User: The target is the flagellar protein FliS from Stappiaceae, possibly just one domain of it: MFEVLVEIVVDGGHGVRAYDACARAARVRIASEPENAAALTLIMYAAQGIVEAYDDQPLPVDGADALLENFRTMVRMLSEAYETGSIEAKLAAVNAFSVRLAKVAKNEL

The starting design is a 79-residue minibinder: MSVREVFEKVKEAHEKGSFEEMWEAGKEYAKSIGGTALAVIEEGDIIRILFTMDDDPLKEPWVLEMNLEEEWVMDRPPR

A model of the two together, with the target as the first chain:
Amino acid sequence: MFEVLVEIVVDGGHGVRAYDACARAARVRIASEPENAAALTLIMYAAQGIVEAYDDQPLPVDGADALLENFRTMVRMLSEAYETGSIEAKLAAVNAFSVRLAKVAKNEL
Amino acid sequence: MSVREVFEKVKEAHEKGSFEEMWEAGKEYAKSIGGTALAVIEEGDIIRILFTMDDDPLKEPWVLEMNLEEEWVMDRPPR
């Protein structure tokens, strides 16, 4: 469901610009997919956080892969919950994702 | 094509002393991410791939800078 946003990062080379493109794509989908807006907003914020952390900053070559795998794991969690359609699963995934985003704000990258 | 893949190709080209292979790697990287390479600049162990994004109507040049010794990349506006 949302893995196409991860593929933007994969196809864009795993760099900061790829995450910026991912965030822009997520933002576009919010307007056309209001039922997915919360999940798309969270994905957009996660991608924007990576852009803010590494825009014009050194990114270790091995670190780019680790960032992608973590991002993929977070997006997969939301995608699986939304594919099952359970409202409880969606809420749990949204909350879990939000908690992980709050940790990034505490420099727990 | 990932930043790690282009980094490895550029590093191999640099070790061979082949600017032609380095240029081909830069063109391949830019194309793979939806852009177009303008130039590759080599300054010792610092390699810069200059490119534009095809969907950017302003065609603002971007740089992927690579430090081959310290093994990192950096996305930045050109100077």
């Amino acid at each position: 469901m949302f893995e196409v946003l991860v593929e933007i990062v994969v196809d864009g080379g795993h760099g900061v610009r790829a995450y910026d493109a991912c965030a822009r794509a997520a933002r576009v989908r919010i307007a056309s997919e209001p039922e997915n807006a919360a999940a798309l907003t969270l994905i957009m914020y996660a991608a924007q956080g990576i852009v803010e952390a590494y825009d014009d900053q050194p990114l270790p070559v091995d670190g780019a892969d680790a960032l992608l795998e973590n991002f993929r794991t977070m997006v997969r969690m939301l995608s699986e919950a939304y594919e099952t359609g359970s409202i409880e699963a969606k809420l749990a995934a949204v909350n879990a994702f939000s908690v992980r985003l709050a940790k990034v704000a505490k420099n727990e990258l | 094509m990932s930043v790690r893949e282009v980094f490895e190709k550029v590093k191999e080209a640099h070790e061979k002393g082949s600017f032609e292979e380095m240029w081909e790697a830069g063109k391949e990287y830019a194309k793979s991410i939806g852009g177009t390479a303008l130039a590759v600049i080599e300054e010792g162990d610092i390699i810069r791939i200059l490119f534009t994004m095809d969907d950017d109507p302003l065609k603002e040049p971007w740089v992927l800078e690579m430090n081959l010794e310290e093994e990192w990349v950096m996305d930045r506006p050109p100077r």

How does it sit?

Expert: The binder's fourth strand runs along a target loop, with backbone hydrogen bonds from Glu71 to target Val61 and from Val73 to target Leu59. Further along, binder Asp75 bonds to the backbone of target Val16. From the first helix, Val3 makes a backbone bond with target Gly13, Phe7 rests against target Val61, and Arg4 forms a salt bridge with target Asp65. Binder Phe51, Met53 and Trp62 gather around target Arg17.

These structures and every effect on binding are computed, judged from a model's view of the interface rather than measured.

User: What happens with F7Y, E71N and R76L together?

Expert: The variant is predicted to be harmless but no improvement, so the starting design stays. Tyr7 touches target Val61 as phenylalanine does, Asn71 keeps the backbone bond to it, and position 76 only grazes target Asp56 either way.

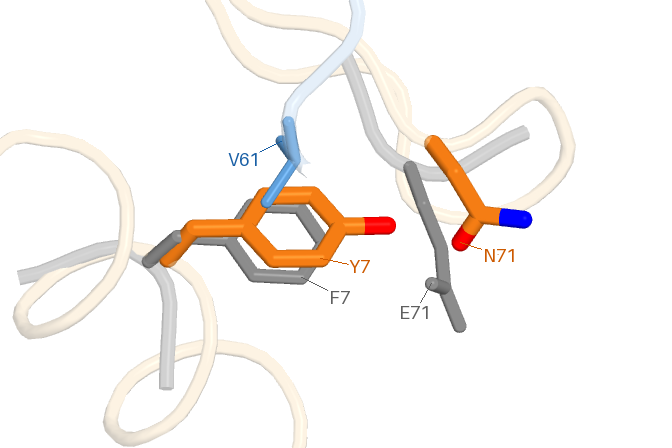
E71N and F7Y near target Val61, with old side chains in gray, new ones in orange and target residues in blue. Dashes in these pictures mark polar contacts in a single prediction; some don't hold up in repeat predictions, and the text doesn't count them.

User: And R76Y alone?

Expert: It comes out harmless in the prediction, with no gain, and is not kept. Tyrosine, like arginine, just brushes target Asp56, which suggests this side chain contributes little here.

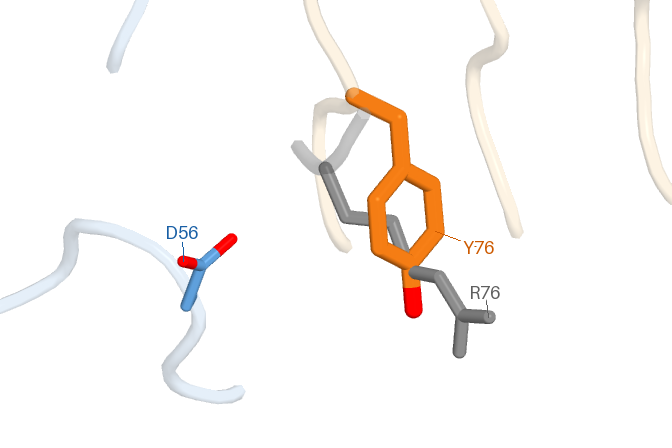
R76Y beside target Asp56.

User: What about E71R?

Expert: This swap is predicted to be helpful, and the variant becomes the best design so far. Arg71 retains the backbone bond to target Val61, leans against that residue and adds a salt bridge with target Asp62. Replacing a negative charge with a positive one beside an aspartate plausibly explains the gain, even though binder Glu8 now lies near that same aspartate and Arg4 leaves target Val61.

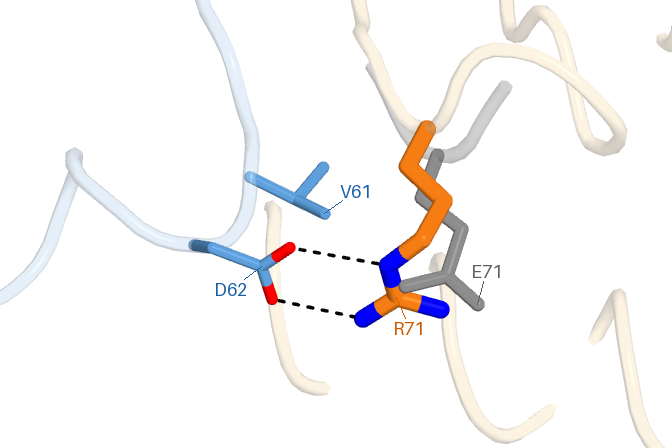
E71R with target Val61 and Asp62.

User: How do V3I, A39S and W72M fare on that design?

Expert: Together they are predicted to be harmful and are dropped. Ile3 keeps the backbone bond to target Gly13 and adds contact there, while position 39 stays off the interface. Met72 reaches target Pro60 as well as Pro58, which the tryptophan touches. The contacts reveal no clear cause, and this variant cannot separate the swaps.

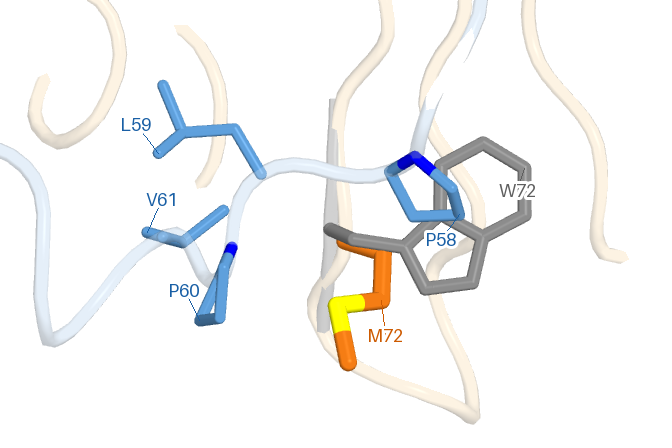
W72M with target Pro58, Leu59, Pro60 and Val61.

User: What does F7I do?

Expert: The prediction is harmful, so Phe7 stays. Isoleucine still touches target Val61, but binder Arg4 replaces Arg71 in the salt bridge with target Asp62, and Met53 loses target Arg17. The aromatic ring may hold the surrounding side chains in place better than a smaller, branched group.

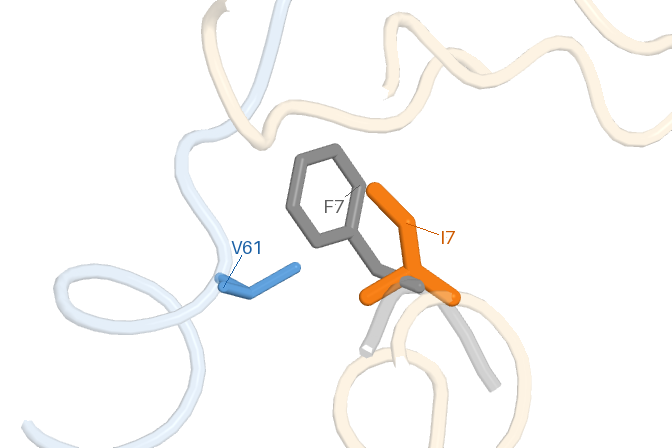
F7I next to target Val61.

User: And V3K?

Expert: It is predicted to be severely harmful and is discarded. Val3 makes a backbone bond with target Gly13, whereas with lysine the model cannot place the binder reliably, so there are no new contacts to read. A long, charged side chain may not fit so close to the target loop.

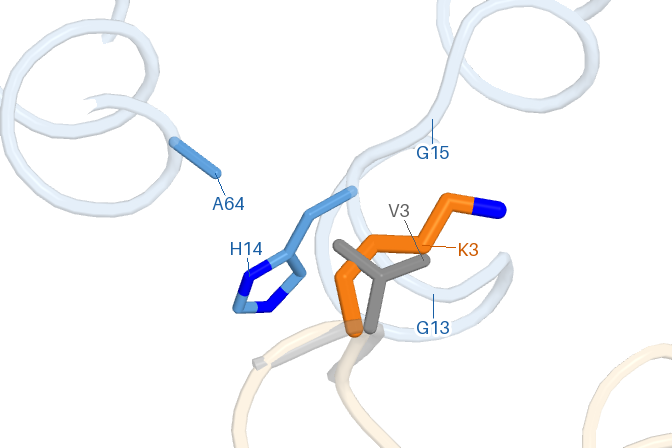
V3K with target Gly13, His14, Gly15 and Ala64.

User: What about W72M by itself?

Expert: Alone it is predicted to be harmful, so Trp72 remains. Methionine again adds target Pro60 to Pro58, but binder Asp75 loses a hydrogen bond to the backbone of target Arg17, and Arg4 replaces Arg71 against target Val61. This swap could account for the earlier loss with V3I and A39S, leaving their effects unknown.

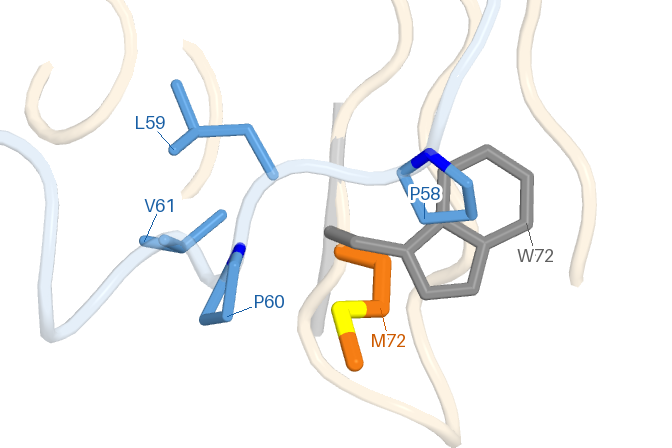
W72M alongside target Pro58 through Val61.

User: Suppose L58E, W72M and V73F come together?

Expert: That combination is predicted to be harmless, level with the best design so far, and is not adopted. Binder position 58 has no lasting contact with the target, and Met72 lies along target Pro58, Leu59 and Pro60. Where Val73 touches only target Leu59, Phe73 keeps the backbone bond and also reaches Gly15, Pro60, Val61 and Ala64. Filling that largely nonpolar space may offset the cost of Met72.

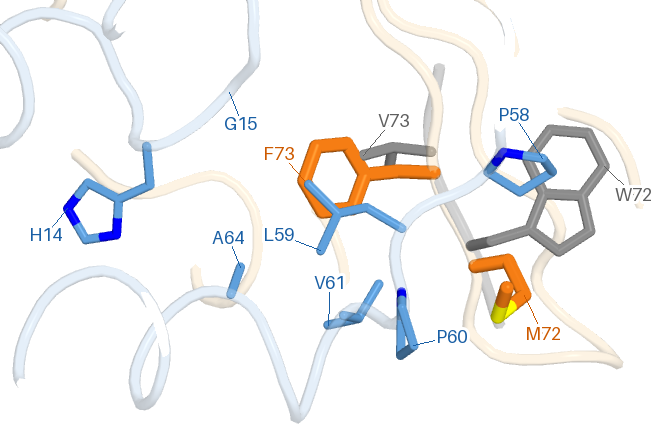
V73F and W72M with target residues including Gly15, Leu59, Val61 and Ala64.

User: How does R4M do?

Expert: A harmful effect is predicted, and Arg4 stays. Methionine touches target Val61 but gives up the salt bridge with target Asp65. On this acidic stretch, the charge pair seems worth more than the nonpolar contact.

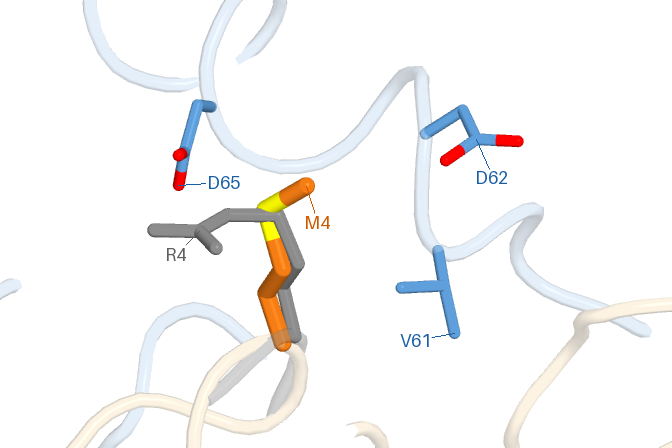
R4M with target Val61, Asp62 and Asp65.

User: What about W72M, V73F and P78L?

Expert: This variant is predicted to be helpful, and all three swaps enter the best design so far. Met72 again follows the target loop, and Phe73 spreads from target Gly15 to Ala64. Binder Phe51 gains contact with target Arg17, while Arg76 loses a salt bridge with target Asp56.

No swap can take sole credit. This variant differs from the one containing L58E only at binder positions 58 and 78, and neither holds a contact with the target, so the contacts do not explain its edge.

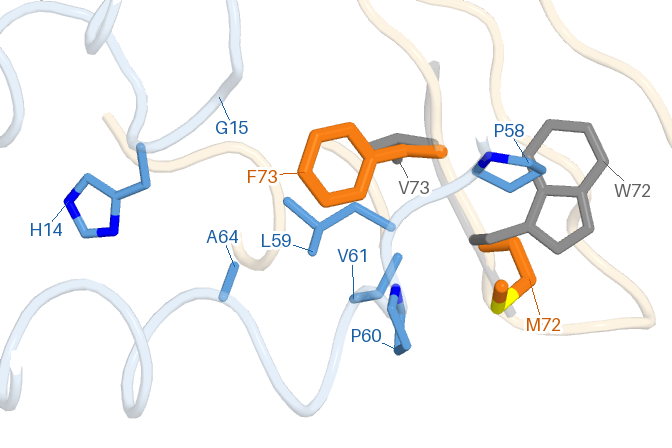
V73F and W72M with target His14, Gly15, Pro58 through Val61, and Ala64.

User: What does F7Y do in this setting?

Expert: It is predicted to be harmless, without benefit, so Phe7 is retained. Either ring rests on target Val61, and binder Arg71 regains contact there. Given the isoleucine result, the ring appears to matter more than the hydroxyl.

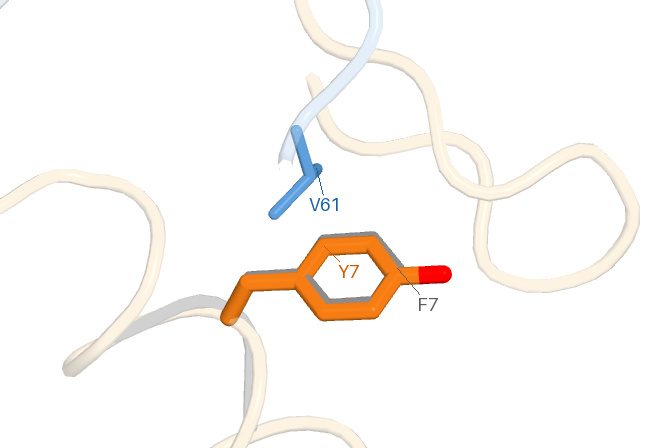
F7Y beside target Val61.

User: And R71D?

Expert: Reversing the charge is predicted to be harmful, so Arg71 stays. Aspartate preserves the backbone bond to target Val61 but cannot pair with target Asp62, which binder Arg4 takes up instead. With arginine ahead of both glutamate and aspartate, and asparagine bringing no gain in its combination, positive charge looks like the useful feature.

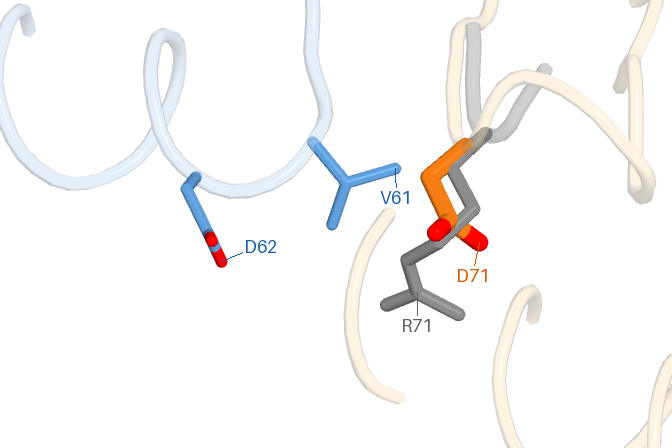
R71D with target Val61 and Asp62.

User: What happens with R79K?

Expert: The predicted effect is harmless, essentially no change, and the swap is left out. Arg79 has a salt bridge with target Asp56, while lysine settles on no target residue. That bridge at the binder's tip is apparently dispensable.

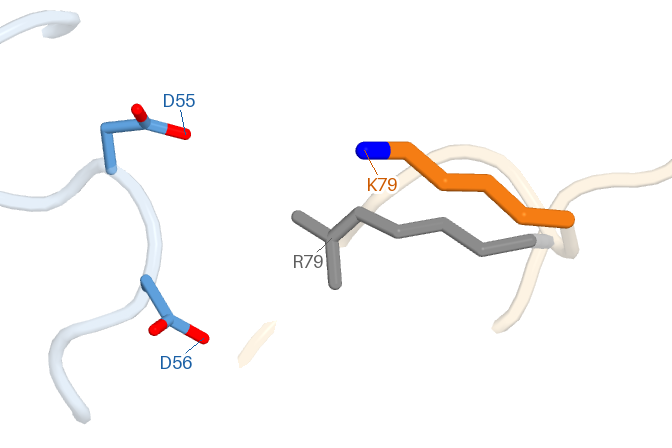
R79K near target Asp55 and Asp56.

User: And D75H?

Expert: This one is predicted to be very harmful, and Asp75 is kept. Aspartate accepts hydrogen bonds from the backbone of target Val16 and Arg17, at the start of a helix, where free NH groups welcome a negative charge. Histidine loses both bonds and touches only target Gly15. Binder Phe51, Phe73 and Arg79 also lose contacts, suggesting that the aspartate anchors the whole region.

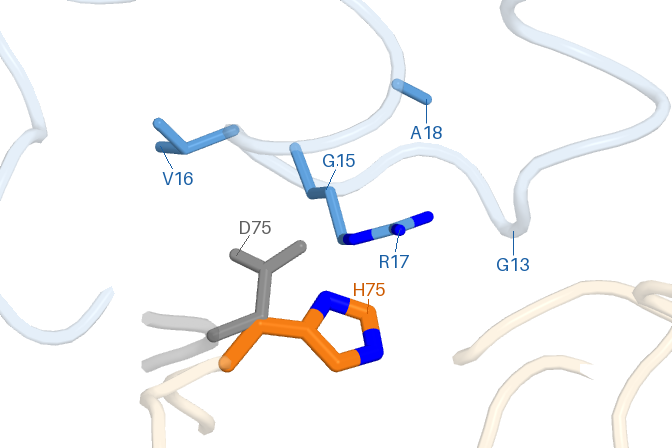
D75H with target Gly13, Gly15, Val16, Arg17 and Ala18.

User: How about F73W?

Expert: The model predicts a strongly harmful effect, so Phe73 remains. Tryptophan keeps the backbone bond to target Leu59 and trades target Pro60 for His14. Meanwhile binder Val3 loses its bond to target Gly13, and Phe51 leaves target Arg17. The larger ring probably pushes neighboring parts of the interface apart.

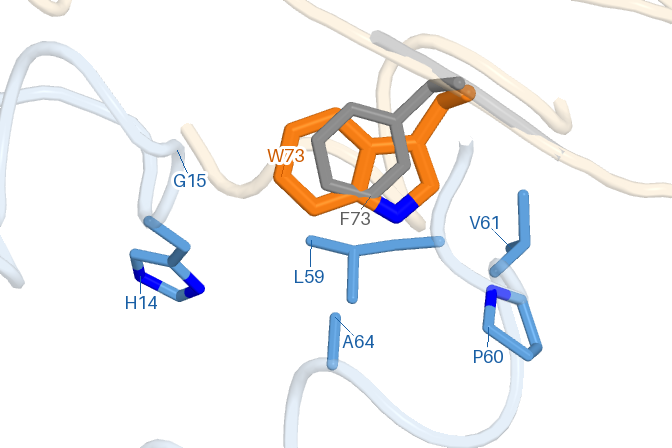
F73W with target His14, Gly15, Leu59, Pro60, Val61 and Ala64.

User: What does M72S do?

Expert: It is predicted to be helpful, and Ser72 joins the best design so far. Methionine lies against target Pro58, Leu59 and Pro60, whereas serine only skims these and Val61. Binder Phe73 also loses target Pro60. The contacts do not explain the gain. Methionine may simply be a poor fit, since it also trails tryptophan in the earlier setting, so smaller is not always better.

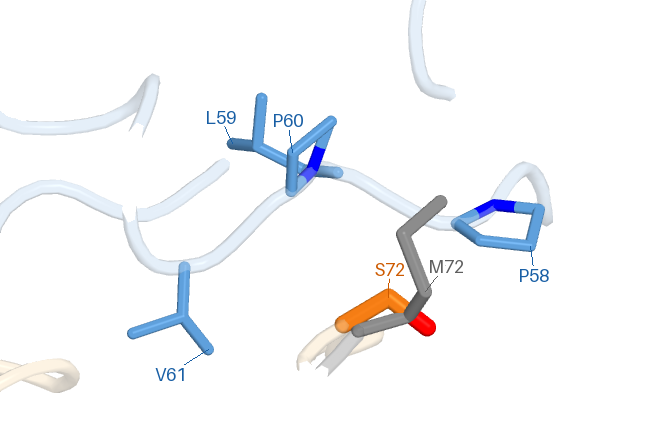
M72S with target Pro58, Leu59, Pro60 and Val61.

User: And F73Y?

Expert: Adding that hydroxyl is predicted to be highly harmful, and the swap is rejected. Tyrosine gains a hydrogen bond to the backbone of target His14 and touches Pro60, but loses Gly15, while binder Tyr29 now meets target Gly13. As with tryptophan, the space seems too tight for more than phenylalanine, and the new bond does not compensate.

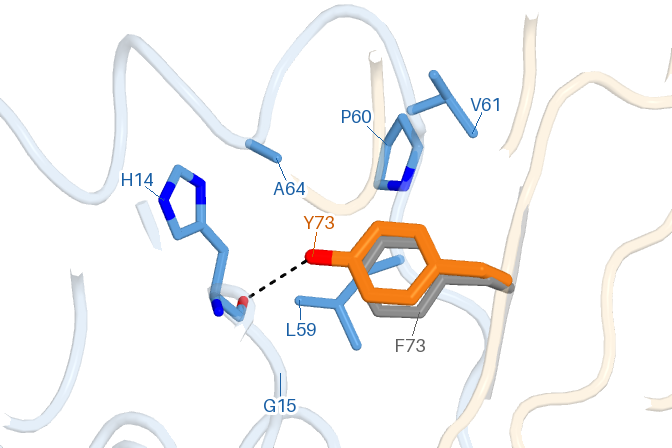
F73Y with target His14, Gly15, Leu59, Pro60, Val61 and Ala64.

User: What about F7I, F73V and M74R?

Expert: The set is predicted to be harmful by a wide margin and is not carried forward. Ile7 still touches target Val61. Val73 keeps its backbone bond to target Leu59 but loses the ring's contacts with Gly15, Leu59, Val61 and Ala64. Arg74 retains target Gln57 and Pro58 but not Asp56. Emptying the space around position 73 is a likely contributor, though F7I is unfavorable by itself earlier and M74R is never isolated.

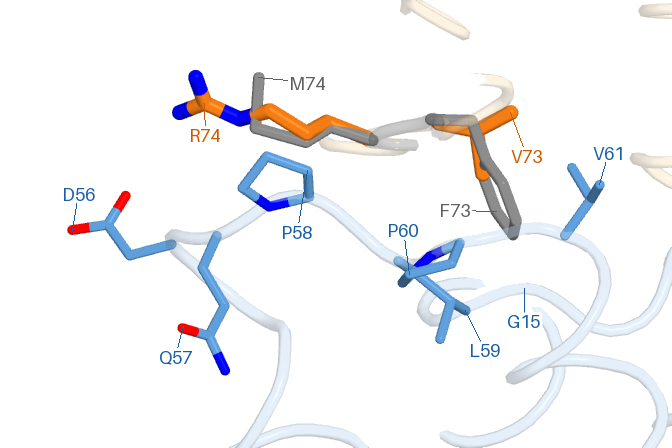
F73V and M74R with target Gly15 and Asp56 through Val61.

User: Which design is best overall?

Expert: The one produced by M72S, which differs from the start by E71R, W72S, V73F and P78L: MSVREVFEKVKEAHEKGSFEEMWEAGKEYAKSIGGTALAVIEEGDIIRILFTMDDDPLKEPWVLEMNLEERSFMDRPLR

It is predicted to bind far better than the starting design, and the model is confident in its interface.

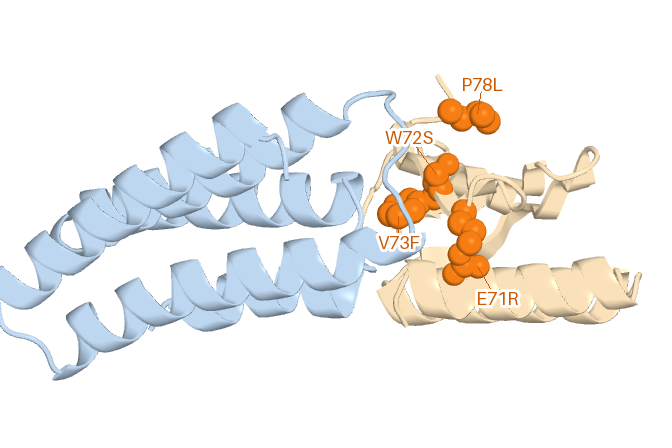
The final complex, with the target in pale blue, the binder in pale orange and side chains that differ from the start as orange spheres.

User: So what does this target want from a binder?

Expert: The predictions favor a strand that makes backbone bonds with target Leu59 and Val61 and carries three key side chains. Binder position 75 wants aspartate, facing the backbone of target Val16 and Arg17. Position 73 wants phenylalanine, between target Gly15, Leu59, Val61 and Ala64. Position 71 wants a positive charge, arginine, for target Asp62.

On the binder's first helix, they favor keeping Arg4 for target Asp65, an aromatic ring at 7 against target Val61, and Val3 beside target Gly13. Serine beats methionine at 72, and the charge pairs from 76 and 79 to target Asp56 appear optional.

They disfavor lysine at 3, methionine at 4, isoleucine at 7, an acid at 71, tyrosine or tryptophan at 73, and histidine at 75. An added contact or hydrogen bond does not by itself improve predicted binding, especially when it disturbs these anchors.